The target is arsenate reductase from Vibrionaceae, possibly a single domain of the full protein. Its site is a largely helical surface on which a hydrophobic patch is bordered by charged side chains. All structures and binding outcomes described here are computed predictions, and none is an experimental measurement.

Target sequence: MKILFICRHNSCRSILAEAIAKRFLPDRFEVRSAGSEPLGELHPYISNYIEAMGLFPCDFRSKSWEELTDYHPDIVISVCDQQHGEACPNWLADGIRVNWDINNPLEDSVSQQEFDELCHKASASLKQRIDKLSGYYFENMERDEIIRALENLHDR

Starting minibinder, 92 residues: GPPDRASDAEIRELARAILEEMERHRREIREALASPIEPEARAEHAFLSFEWALGFNLISKGLRSSPRARALARALRERFRGFYLEQLRRYR

A model of the two together, with the target as the first chain:
Amino acid sequence: MKILFICRHNSCRSILAEAIAKRFLPDRFEVRSAGSEPLGELHPYISNYIEAMGLFPCDFRSKSWEELTDYHPDIVISVCDQQHGEACPNWLADGIRVNWDINNPLEDSVSQQEFDELCHKASASLKQRIDKLSGYYFENMERDEIIRALENLHDR
Amino acid sequence: GPPDRASDAEIRELARAILEEMERHRREIREALASPIEPEARAEHAFLSFEWALGFNLISKGLRSSPRARALARALRERFRGFYLEQLRRYR
């Protein structure tokens, strides 16, 4: 099962989602991230956060979804807003598309401390969804069942 | 790195919080390995969840830059890793 997390810049939330998913999803999942307008580098605040959480920022890269022509994701998850999922190129959007509404840790110009607090909230939300996702075997599910499952992973 | 500004009280509270997480995740590892459903995969998930909880505690307590706090976290992580590897060895 190939998952792609997308966001506009691929410099914060989609990177965080990729990092958490790669760590906690079983090997039957493949995970990547990309952006529609990538910055080409991680924001320093997210790099510092990832390092503090025990991961290696150098394992992640801000990149355009245009670099992923050979990936062919089964599931595309927008972590910013639905407009990115709807704006996906046709060759990228062959899979199931859903939106996870994740808070933006970079919403304003904040300090590293303020970013850490907001990113912690985003991380908890993402990990909760990813932990539930790890229990699914989508191969025997209908498309609508998969969409509903992916939309119902958040804490109620 | 930045100077260590952590107080003894902050280090003790970090230790308390991490030890509480250790006890919880030790139970989860034992339960996973006693289950017929994906025992090793679920035990590994619990191990990785403990490591995540370490990072969470360092950040939420404002101790991410403290050499003392990082050293404590490394020591407790290695202690938990030893527990995890022993549980896997006994499982076989």

The binder presents mainly its second helix. From it, Trp52 rests against target Ile20, Arg23, Phe24, Met53 and Lys127, with binder Leu48 to one side and Phe56 and Ile59 to the other. This design is the first incumbent, the running best on which each round's mutations are made.

Round one puts aspartate in place of Ser49 and glycine in place of Phe56, and predicted binding is far stronger. Where serine only grazed target Phe24 and Lys127, aspartate forms a salt bridge with Lys127, despite the nearby negative charge of target Asp131. Glycine gives up phenylalanine's packing and backbone hydrogen bond to target His120. The charge pair, relief of crowding or both may be responsible, and both mutations carry forward.

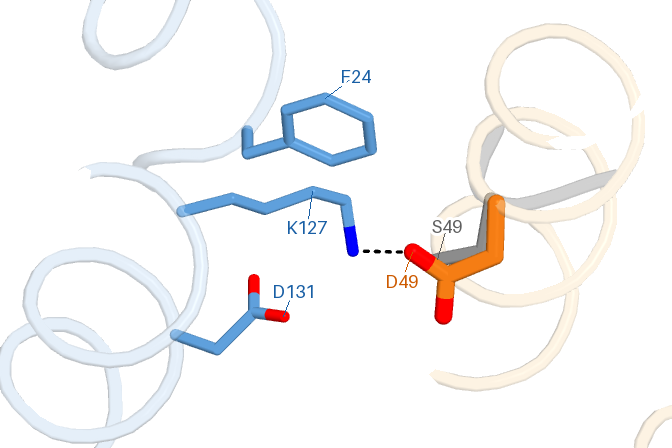
Aspartate (new, orange) in place of Ser49 (old, gray), with target Phe24, Lys127 and Asp131 in blue. These views use one predicted model apiece and draw its polar contacts as dashes; the text follows the consensus of the predictions, so the two can differ.

With methionine in place of His45, histidine in place of Leu48 and lysine in place of Gly56, round two greatly underperforms the incumbent in silico. Methionine keeps contact with target Phe24 but loses the hydrogen bond to Asp131. Histidine meets target Arg23 and Phe24 as leucine did, though with a more polar group, and lysine reaches target His120. Any of these could contribute, and none is kept.

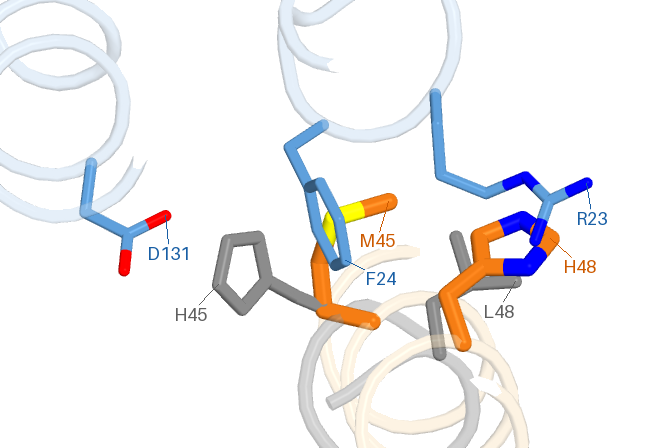
Histidine in place of Leu48 and methionine in place of His45, near target Arg23, Phe24 and Asp131.

Round three, with phenylalanine in place of His45, valine in place of Leu48 and tyrosine in place of Arg64, is expected to reduce affinity sharply. The variant cannot be placed reliably on the target. Its new side chains could not reproduce the hydrogen bond from His45 to target Asp131 or the salt bridge from loop residue Arg64 to target Asp116, but the cause remains unresolved.

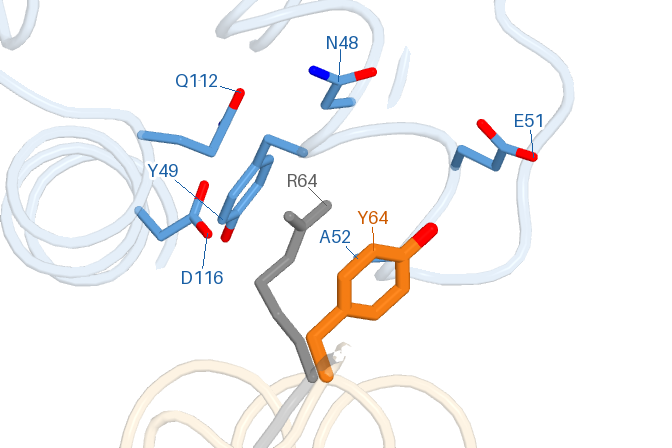
Tyrosine in place of Arg64, with target Asn48, Gln112 and Asp116.

In round four, glutamate in place of Leu48, valine in place of Gly55 and histidine in place of Ile59 are predicted to impair binding severely. No dependable complex emerges. In the incumbent, Leu48 covers target Phe24 and Ile59 covers target Tyr49 and Met53, so polar replacements plausibly suit these surfaces poorly. Valine might also crowd target Ala52 and Met53.

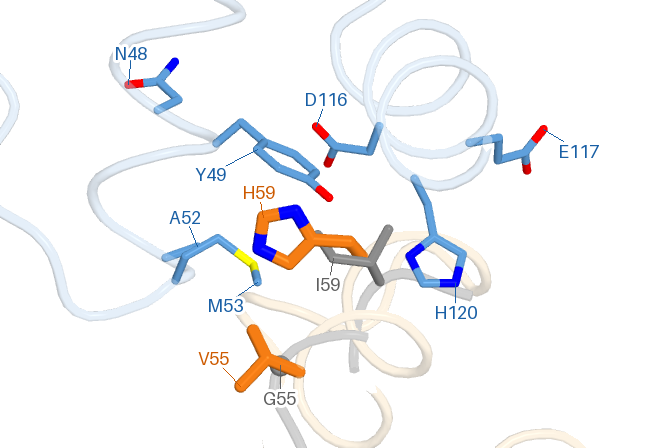
Histidine in place of Ile59 and valine in place of Gly55, beside target Tyr49, Ala52, Met53 and Asp116.

Lysine in place of binder Glu51 makes predicted binding weaker in round five. The glutamate forms a salt bridge with target Arg23, whereas lysine sets one positive charge beside another. Because the mutation stands alone, it suggests that charge complementarity matters here, and the incumbent keeps its glutamate.

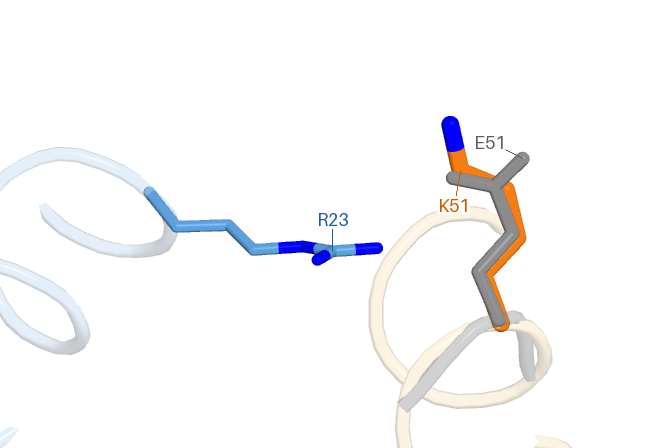
Lysine in place of binder Glu51, next to target Arg23.

Round six introduces tryptophan in place of Leu48 and asparagine in place of Ile59, and predicted binding is much weaker. Tryptophan still lies against target Arg23 and Phe24, but binder Glu51 and Trp52 both lose their hold on Arg23, perhaps displaced by the larger ring. Asparagine retains target Tyr49 and Asp116 while losing the hydrophobic contact with Met53.

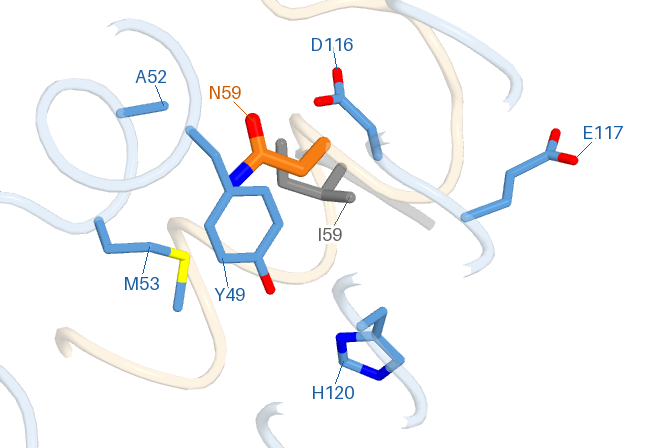
Asparagine in place of Ile59, among target Tyr49, Met53 and Asp116.

Leucine in place of Gly56, the sole mutation of round seven, is expected to reduce affinity greatly. Glycine scarcely reaches target Met53 and His120, while leucine presses against both. Added contact is therefore no guarantee of improvement. A likely reading is that the helix sits best when this position has no side chain holding it away from the target.

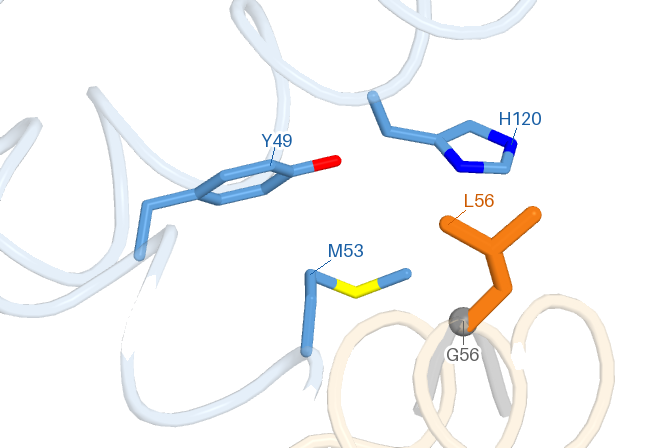
Leucine in place of Gly56, with target Tyr49, Met53 and His120.

Round eight puts glycine in place of Arg64, which is predicted to improve binding. The loop gives up a salt bridge with target Asp116 and a hydrogen bond to the backbone of target Asn48. Binder Arg70, on the third helix, takes over that hydrogen bond, and Trp52 gains target His120 and Ser123 while leaving Arg23. The smaller, more flexible residue may let the binder settle differently. This variant becomes the incumbent.

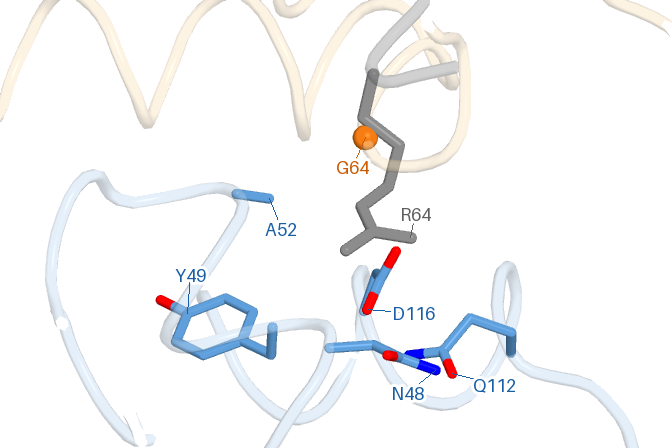
Glycine in place of Arg64, near target Asn48, Ala52 and Asp116.

Valine in place of Trp52, tryptophan in place of Gly56 and tyrosine in place of Gly64 leave predicted binding far weaker in round nine. The binder adopts a different pose, with the new tryptophan occupying target Ile20, Phe24 and Met53. Valine moves to target Tyr49, Ala52 and Asp116, and tyrosine to His120, Lys121 and Ala124. The hydrophobic patch seems to attract a large aromatic ring even at the expense of the original arrangement.

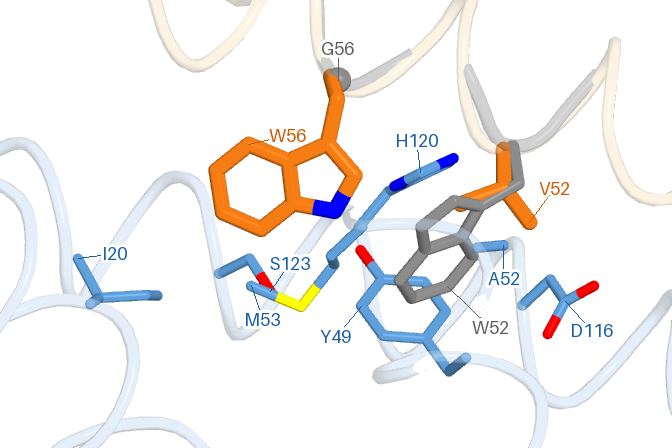
Valine in place of Trp52 and tryptophan in place of Gly56, with the old binder overlaid on the new pose beside target Ile20, Tyr49 and Met53.

Round ten combines isoleucine in place of Gly56 with methionine in place of Leu58 and underperforms by a wide margin in silico. Both turn glancing contacts into firm ones, isoleucine with target Met53 and His120 and methionine with target Ala52. The outcome echoes that of leucine at binder position 56, although methionine's share cannot be separated.

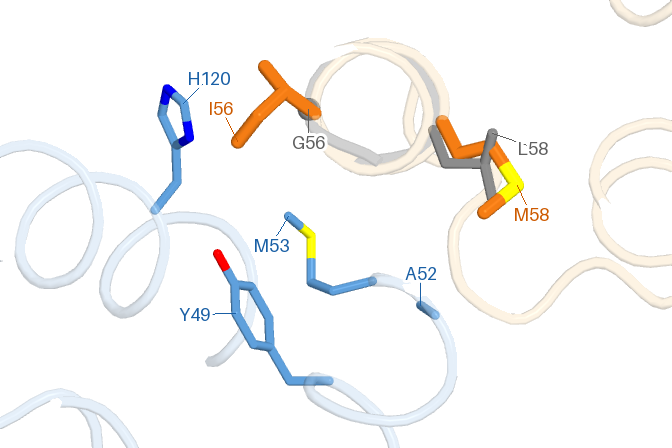
Isoleucine in place of Gly56 and methionine in place of Leu58, with target Ala52, Met53 and His120.

In round eleven, alanine in place of Ile59, arginine in place of Gly64 and tyrosine in place of Arg77 are predicted to impair binding heavily. Alanine no longer reaches target His120, and tyrosine finds no lasting partner. The restored arginine regains target Asn48 and Asp116, but binder Arg70 loses Asn48 and its salt bridge with target Glu51. The two arginines may compete for this edge of the site.

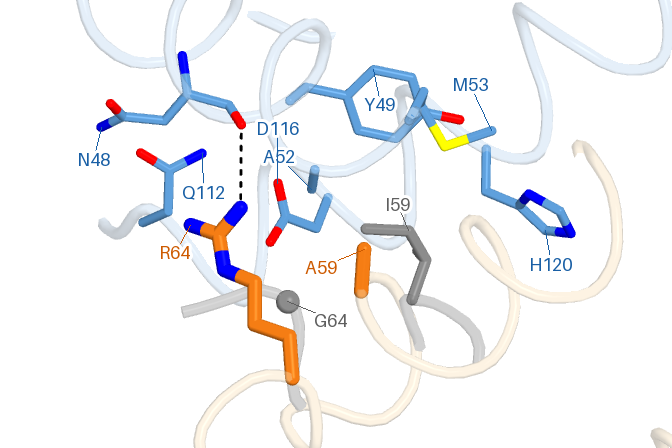
Alanine in place of Ile59 and arginine in place of Gly64, near target Asn48, Tyr49, Asp116 and His120.

Threonine in place of Ser7 leaves predicted binding essentially unchanged in round twelve. Neither residue at this loop position makes sustained contact with the target, so the conservative exchange probably has little to act on. The incumbent retains serine.

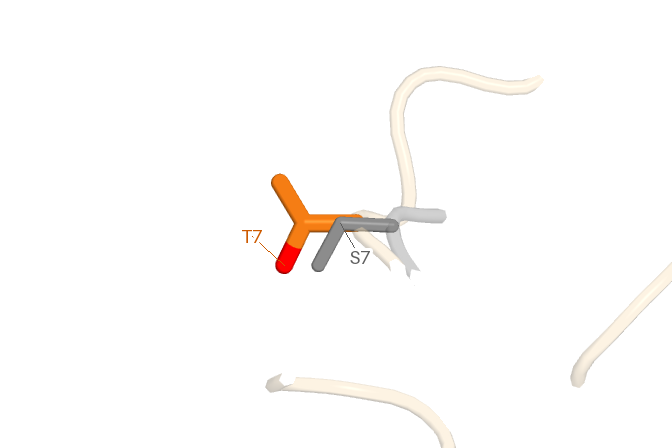
Threonine in place of Ser7, with no target residue near enough to draw.

Round thirteen brings lysine in place of His45, isoleucine in place of Leu54 and histidine in place of Lys61, which together are expected to enhance affinity. His45 by now only brushes target Phe24 and Asp131, whereas lysine forms a salt bridge with Asp131, albeit close to target Lys127. The other two positions have no stable target contact before or after. Elsewhere, binder Arg77 gains hydrogen bonds to the backbone of target Ala52 and Met53. The salt bridge is a plausible contributor, though never isolated, and all three mutations enter the incumbent.

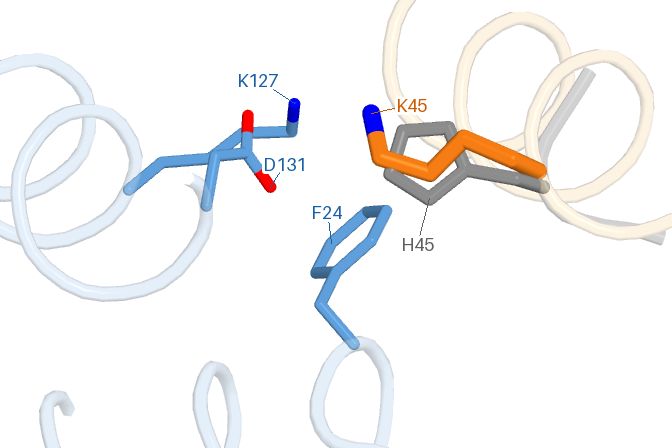
Lysine in place of His45, with target Phe24, Lys127 and Asp131.

With tryptophan in place of Asp49, valine in place of Trp52 and leucine in place of Gly56, predicted binding in round fourteen is far weaker. The binder's placement is too uncertain to interpret. The variant removes both the charge partner of target Lys127 and the ring covering the hydrophobic patch, and it repeats the leucine that was unfavorable alone.

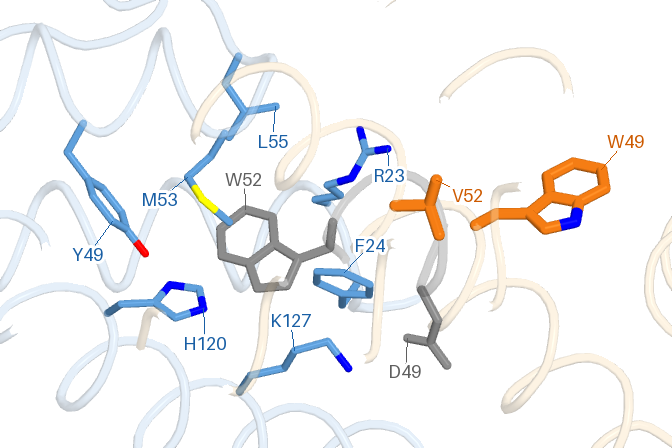
Valine in place of Trp52 and tryptophan in place of Asp49, overlaid on the earlier pose near target Phe24, Met53 and Lys127.

Asparagine in place of Lys45, lysine in place of Ile59 and histidine in place of Arg70 make round fifteen underperform severely in silico. With no trustworthy pose, the explanation must be inferred from the incumbent. Salt bridges to target Asp131 and Glu51 would probably be lost, and a charge would arrive where isoleucine lies against target Tyr49.

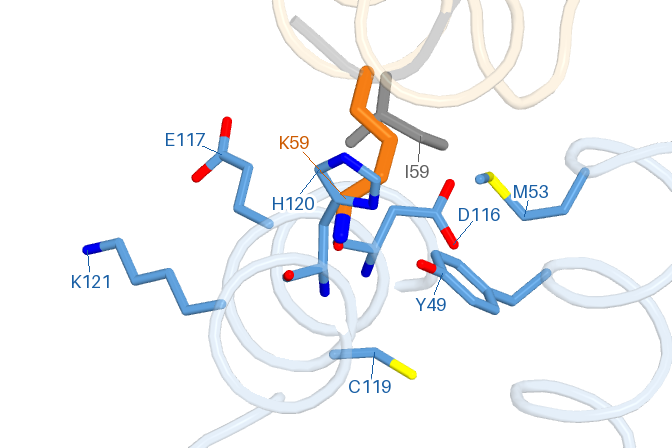
Lysine in place of Ile59, overlaid on the earlier pose beside target Tyr49, Asp116 and His120.

Round sixteen sets arginine in place of Leu58, lysine in place of Ile59 and glutamine in place of Arg77, and is expected to reduce affinity drastically. Again the complex is poorly defined. Two hydrophobic side chains become charged near target Tyr49 and Ala52, and the shorter glutamine might not reach the target backbone as Arg77 does. The incumbent stands.

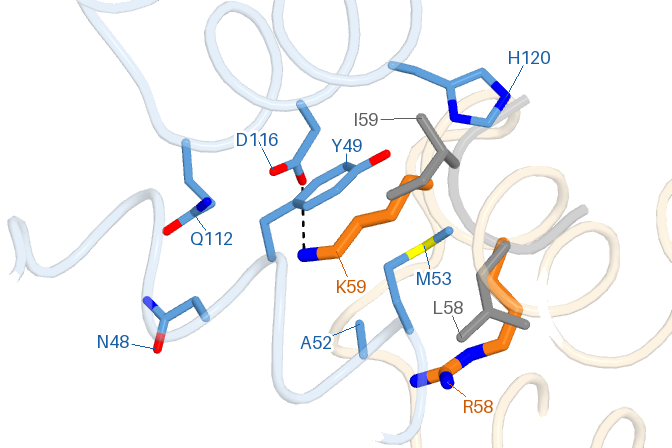
Lysine in place of Ile59 and arginine in place of Leu58, with target Tyr49, Ala52 and Asp116.

The best design overall comes from round thirteen, and its predicted binding is far stronger than that of the start, with a confidently modelled interface. Its retained mutations give the binder Lys45, Asp49, Ile54, Gly56, His61 and Gly64.

Final sequence: GPPDRASDAEIRELARAILEEMERHRREIREALASPIEPEARAEKAFLDFEWAIGGNLISHGLGSSPRARALARALRERFRGFYLEQLRRYR

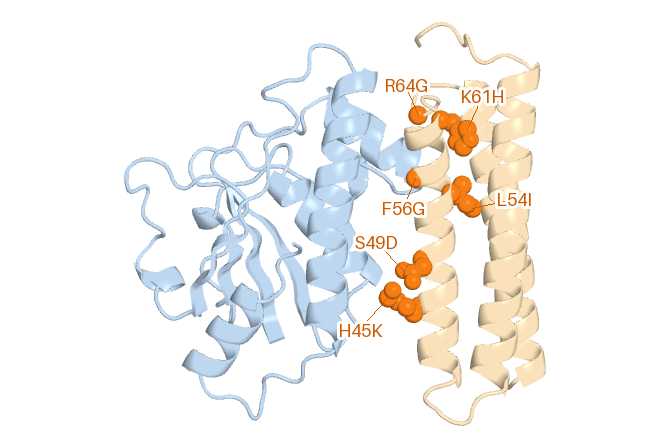
The whole final complex, with the target pale blue, the binder pale orange and side chains that differ from the start as orange spheres.

Against this target, the predictions favor a binder helix with a hydrophobic center. It has a large aromatic at position 52 over target Ile20, Phe24 and Met53, leucine at 48 against target Arg23 and Phe24, and isoleucine at 59 against target Tyr49, although these positions were only changed in combination. Around that center they favor complementary charges, with binder Lys45, Asp49 and Glu51 facing target Asp131, Lys127 and Arg23 respectively. Binder Arg70 and Arg77 add hydrogen bonds to the target backbone, and glycine is preferred at 56 and 64. The predictions disfavor bulk at binder position 56, positive charge at 51, and combinations that shrink Trp52 or make positions 48 and 59 polar.